# Binder substitutions against YjhB

The target is ADP-ribose pyrophosphatase YjhB, a NUDIX family protein from Bacillota.

Target sequence: MELITEIYHGTIGIENSKENIKYEIRKAARAVLINENNKIAVLHVAKDNYYKLPGGGVEGNESIYETLSREVYEEVGSDIEVIDEIGIIFEYRDSFEQLQISYNYLCKTKGELIETEFTQSEIDHKFTLKWMSFDEAVKEIESYNGNKYVAKFISLRDLYILKETEKFLK

Starting minibinder sequence: MSDASQFTADLLEAFSSLGVSARYIERAAASARRQGRSVIEVEFDKGPLGRLVLRIDVSGETAEVTLERKR

This is the structural model for those sequences.
């Protein structure tokens, strides 16, 4: 799986840290998930008014694929077929002393859609599932202009994932 | 392979994508074993981030992997 990009403070318009940082590493899995109507799944986070791709952190002893399948099932209500490996993104979140490594996949929905199983945090942040065209997803994710630290990382990260996905859509 | 081995394999793939080759990590691991150490350290430079040290501690039941940024 190839590198897509790295995102650090300079990339999101914040001054880079001058201090030594010991990063705690967090692995995550994420999907560009396409349904039978050629729409992609996008989560609207209404509390901070931004959009993100489905995905999240590895829990316990999960494999990356187990994390991917679990997150999509919880956030979208679908099983998946993995079509391709899009690539890897590194996020240097200096304010959290965290390095997030996201493994990103092109997926298709599989089987019937069921109700989502959002976590309490996702409920508190008012997550809702949306299905939109590829171009709409790019537009909505690219449009984030708020000041929330995590949303700046997420919006830029997911924009890079979508742009890289174009290489696999034929 | 143990769960620790799979965790490390995922991270080796990721750091290989940054240009930290598996061979380089294996060389560092061999050096640590010769010295009786359970900690593997690999240094590399990464542009605007400066010098990075990948640290792999296999002393416990699971591998602990950290990345340190030095100025």

All structures here, and all verdicts on binding, are computed rather than measured.

## 1. E13R+L49F

Is E13R+L49F predicted to be a better, worse or equivalent binder relative to its parent, the best design so far?

A worse binder. On the binder's first helix, E13 hydrogen-bonds to the backbone of target M1, which R13 only grazes. Strand residue F49 lies against target Y8 and Y92, as leucine does. Binder L11, F15 and L67 also lose some packing. Either substitution could be responsible, and the starting design remains the parent.

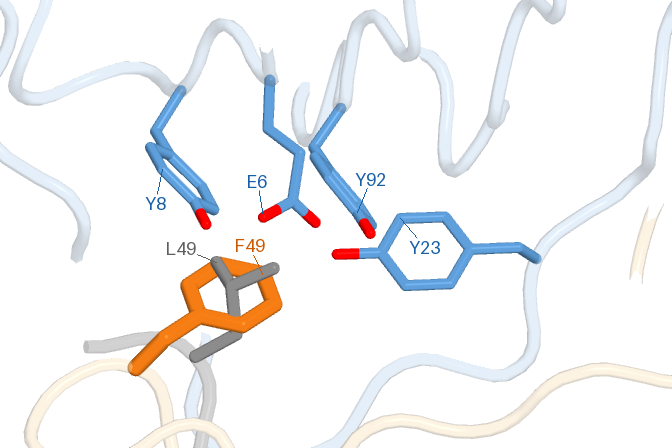
L49F near target Y8 and Y92, with the old side chain gray, the new one orange and target residues blue. The close-ups each come from a single predicted structure, whose polar contacts are dashed; the description keeps to bonds found in a majority of the models.

## 2. F15N+K70P

In which direction, if any, does F15N+K70P move predicted binding?

Sharply downward, with no reliable bound structure. In the parent, helix residue F15 rests on target I25, F90 and I101, a hydrophobic patch ill suited to a small, polar asparagine. Binder K70 hardly reaches target N20, but proline could distort the third strand where it pairs with the target. Both explanations are plausible, and neither substitution is kept.

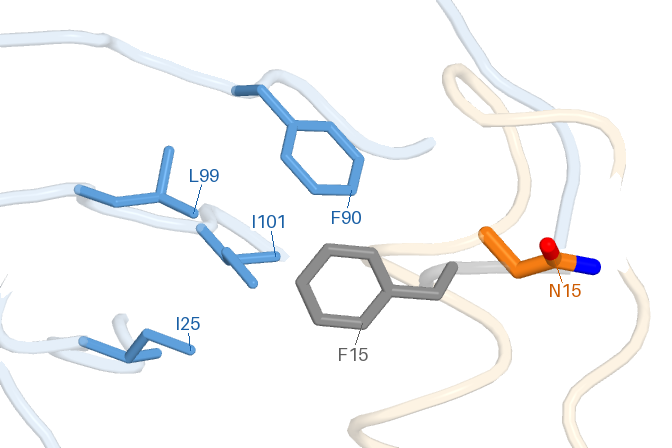
F15N laid onto the parent's pose, beside target I25, F90, L99 and I101.

## 3. K46R

How is the K46R candidate expected to fare against the parent?

It fares better. At this position on the binder's first strand, lysine and arginine both pack against target E6 and form a salt bridge with it. The contacts alone do not explain the gain, though arginine's broad guanidinium group may engage the carboxylate more favorably. This candidate becomes the parent.

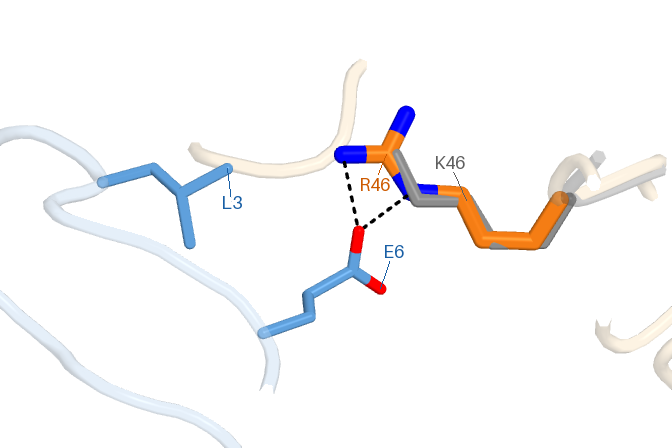
K46R with target L3 and E6.

## 4. D10R+A14V

Is the binder predicted to be improved by D10R+A14V?

It appears not; modelled binding is far worse, and the complex cannot be placed with confidence. Helix residue D10 forms a salt bridge with target K27, so arginine would put like charges together. One turn along, binder A14 nestles against target I88, F90 and I101, where valine may be too bulky. Both substitutions are dropped.

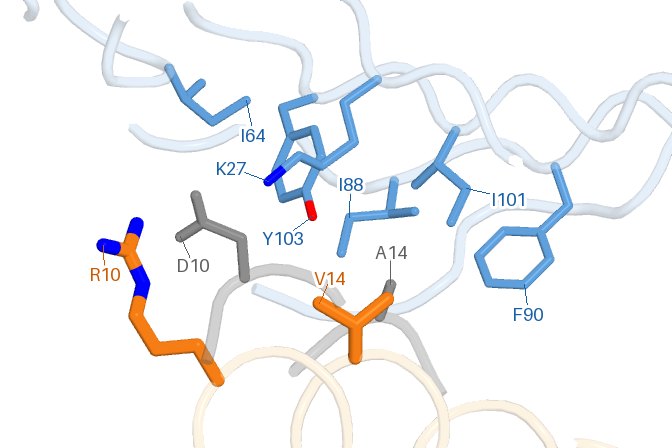
D10R+A14V with target K27, I64, I88, F90, I101 and Y103.

## 5. A14T

What does A14T do to predicted affinity?

It lowers it greatly. Binder T14 keeps alanine's hydrophobic neighbors and adds a hydrogen bond to target Y103. However, binder D10 loses its backbone hydrogen bond to Y103, and binder E13 loses its bond to target M1. A side chain branched at the beta carbon probably keeps the helix from seating closely, which would fit the valine candidate too. Alanine stays.

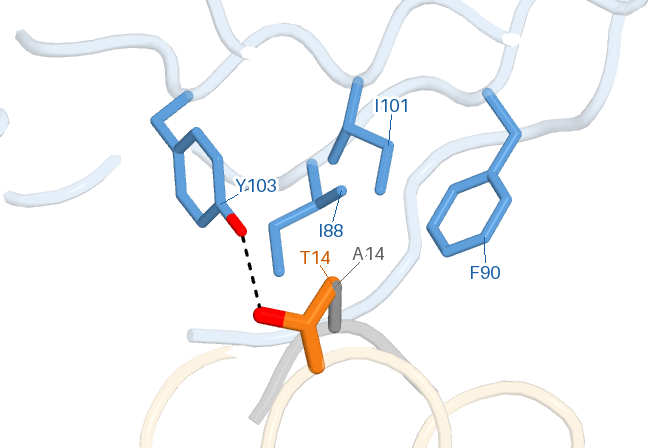
A14T among target I88, F90, I101 and Y103.

## 6. F7W+R46Y

Does F7W+R46Y improve modelled recognition of the target?

No, it worsens severely, and no dependable binding arrangement emerges. Helix residue F7 leans on target K27, where tryptophan might crowd the interface. Tyrosine at binder position 46 removes the charge that pairs with target E6. Their effects cannot be separated, and the parent is unchanged.

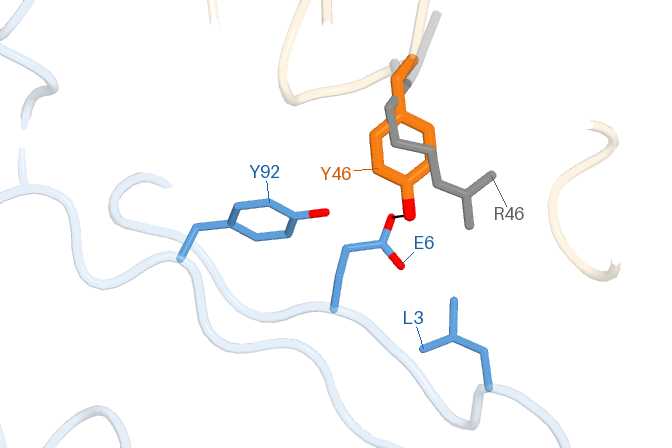
R46Y near target L3, E6 and Y92.

## 7. Q6R+S17T

Is Q6R+S17T expected to give a better, worse or equivalent binder?

A better binder. Both positions lie on the binder's first helix. Q6 has no lasting contact, whereas the longer R6 hydrogen-bonds to the backbone of target N61. Binder S17 touches target L3, and T17, with its extra methyl group, reaches target E2 as well. Either addition may help, and both pass into the new parent.

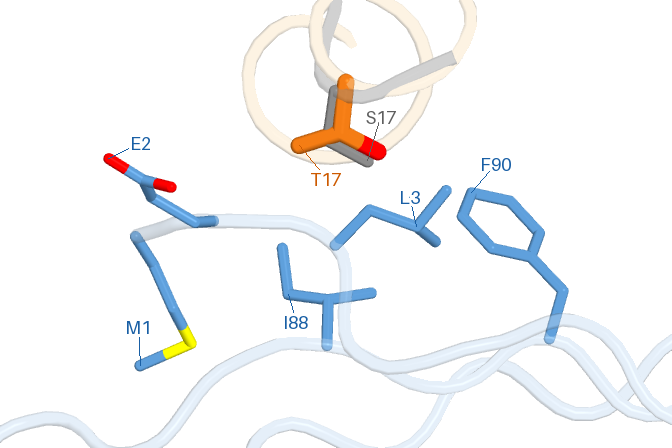
S17T with target M1, E2, L3, I88 and F90.

## 8. F7H+T8L

Which way, if at all, does predicted binding shift with F7H+T8L?

Upward. Binder H7 preserves phenylalanine's packing against target K27 and adds a hydrogen bond to it, as suits a polar ring beside a lysine. Binder position 8 makes no persistent contact with either side chain, though leucine may stabilize the helix. Binder E13 also no longer sits close to the like-charged target E85. The credit cannot be divided, and the pair is carried forward.

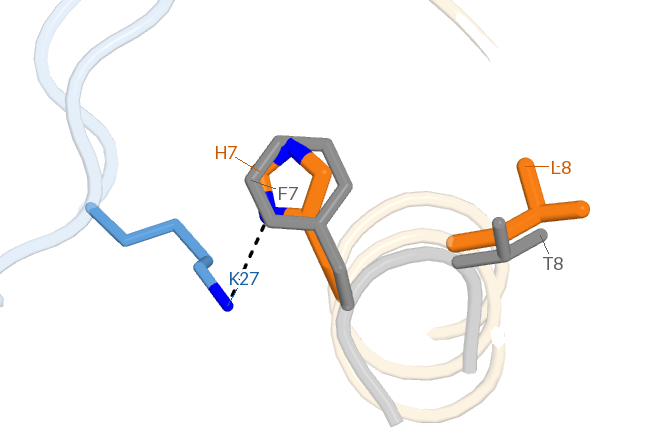
F7H+T8L with target K27.

## 9. R6F

How does R6F compare with the parent in the predictions?

It fares worse. Binder F6 still lies against target S63, but its ring cannot make arginine's hydrogen bond to the backbone of target N61. This loop seems to reward a donor long enough to reach it, so R6 is retained.

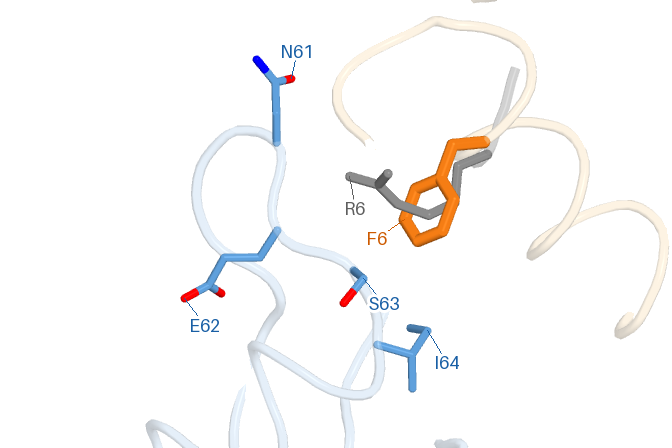
R6F beside target N61, E62, S63 and I64.

## 10. V65A+T66S

Is V65A+T66S expected to improve the binder?

It appears not; predicted binding worsens. Both substitutions shorten side chains on the binder's third strand, yet local contacts change little: position 65 still brushes target I25, and position 66 still meets target K22. Farther along, binder R69 loses its hydrogen bond to the backbone of target S17. Removing branched residues that favor strands may loosen this edge. The parent stands.

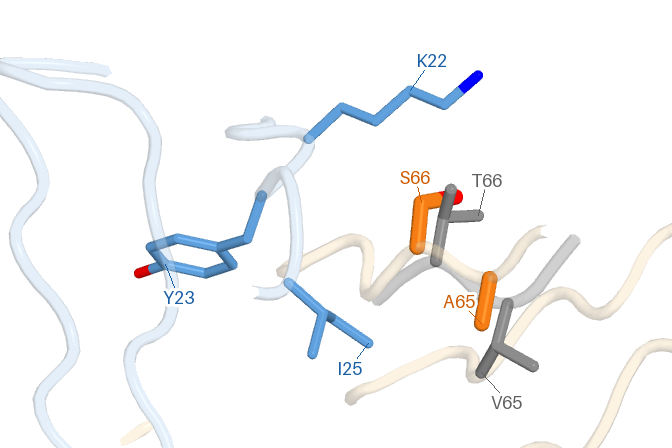
V65A+T66S with target K22, Y23 and I25.

## 11. L11I+E68D

What effect does L11I+E68D have on computed affinity?

It lowers it. Helix residue I11 keeps leucine's contacts with target I25 and K27, while strand residue 68 remains marginal to target I21 and K22. Binder F15, however, loses its packing against target I25 and I101. Isoleucine's different branching may disturb this helix neighbor, although E68D could contribute. Neither substitution is kept.

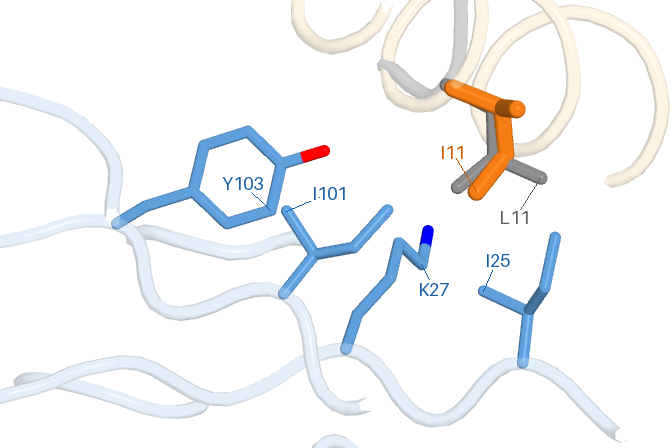
L11I with target I25, K27, I101 and Y103.

## 12. G47R

Does G47R confer better predicted recognition?

No; recognition is essentially unaffected. Neither glycine nor arginine at this position on the binder's first strand engages the target consistently, so the added charge finds no steady partner. The parent keeps G47.

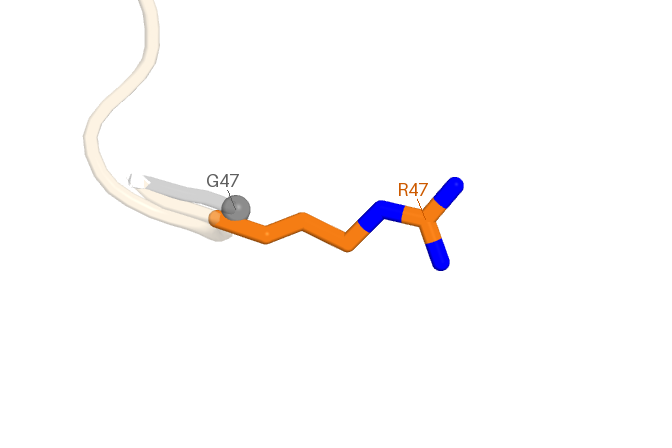
G47R, with no target residue close enough to be drawn.

## 13. D10V+R69S

Is D10V+R69S modelled as a better, worse or equivalent binder?

A worse binder. Binder V10 still packs against target I64 and keeps the backbone hydrogen bond to Y103, but gives up the salt bridge with K27. Binder S69 preserves strand pairing with target I21, yet loses arginine's salt bridge with D94 and its hydrogen bonds to Y23 and the S17 backbone. Either lost charge could account for the decline, and both substitutions are discarded.

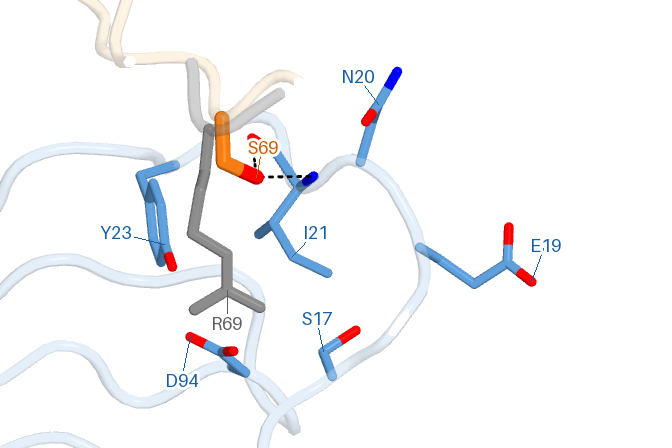
R69S with target S17, E19, N20, I21, Y23 and D94.

## 14. D10E+T66S

In which direction, if any, does D10E+T66S change expected binding?

There is no clear change. Binder E10 maintains the salt bridge with target K27 and adds a hydrogen bond to the backbone of target I64, while binder D3 loses its bond to target N61. Binder S66 only skims target K22, against which threonine packs. Gains and losses may cancel, and the parent stays.

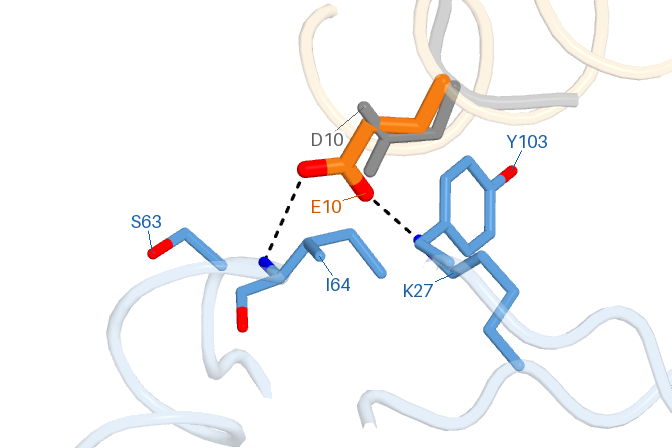
D10E with target K27, S63, I64 and Y103.

## 15. D10E

How is D10E alone predicted to fare against the parent?

About equally. The same exchange appears: binder E10 reaches the backbone of target I64, and binder D3 loses its hydrogen bond to target N61. Either acidic side chain can pair with target K27, which suggests that charge matters more than length here. D10 remains.

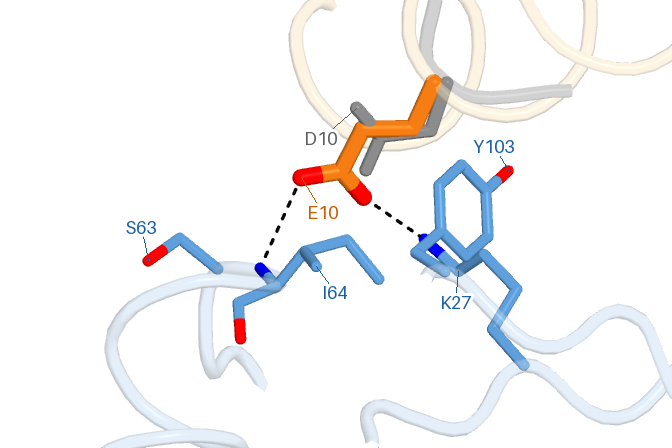
D10E on its own, beside target K27, S63, I64 and Y103.

## 16. T66S

Does T66S alone improve the binder in the predictions?

It appears not; little changes. Binder S66 makes only glancing contact with target K22, Y23 and I25, so threonine's packing against K22 seems dispensable. This points to V65A, alone or in combination with T66S, as the source of the decline in candidate 10. T66 stays.

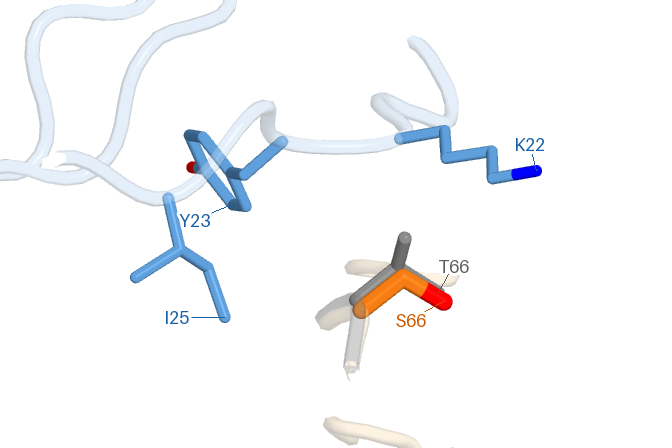
T66S near target K22, Y23 and I25.

## The resulting design

The best design is candidate 8, which carries Q6R, F7H, T8L, S17T and K46R. It has a confidently modelled interface and is predicted to bind far better than the starting design.

Final sequence: MSDASRHLADLLEAFSTLGVSARYIERAAASARRQGRSVIEVEFDRGPLGRLVLRIDVSGETAEVTLERKR

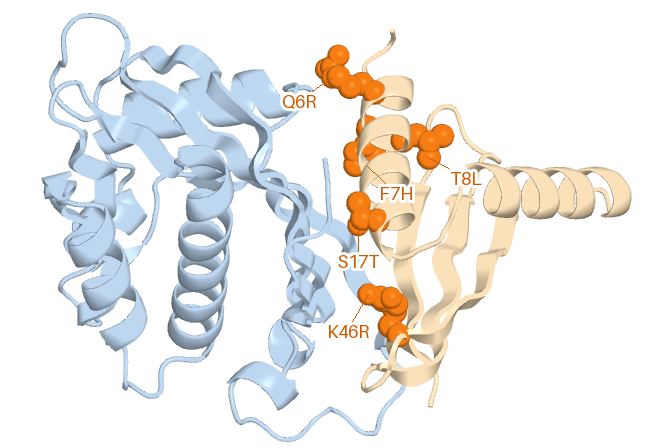
The whole final complex, with the target pale blue, the binder pale orange and side chains that differ from the start as orange spheres.

## What the target wants

The predictions favor a helix seated closely on the target's hydrophobic patch of I25, I88, F90, L99 and I101. The binder covers it with a small A14, an aromatic F15 and leucines at 11 and 18. Alongside, binder L67 and R69 pair through their backbones with target Y23 and I21, while binder L49 rests on target Y8 and Y92.

Around this core, the models favor matched polar partners: an acidic residue at binder position 10 for target K27, arginine at 46 for target E6, and arginine at 6 for the target N61 backbone. Binder R69 supplies a charge for target D94. Binder H7 and T17 add contacts, though each arrived with another substitution. Binder positions 47 and 66 tolerate the single changes tried.

The clearest things to avoid are threonine at binder position 14, and probably other branched residues there, and phenylalanine in place of R6. Paired substitutions also caution against a polar residue at 15, proline or alanine in the third strand, and removing the charges at 10, 46 or 69.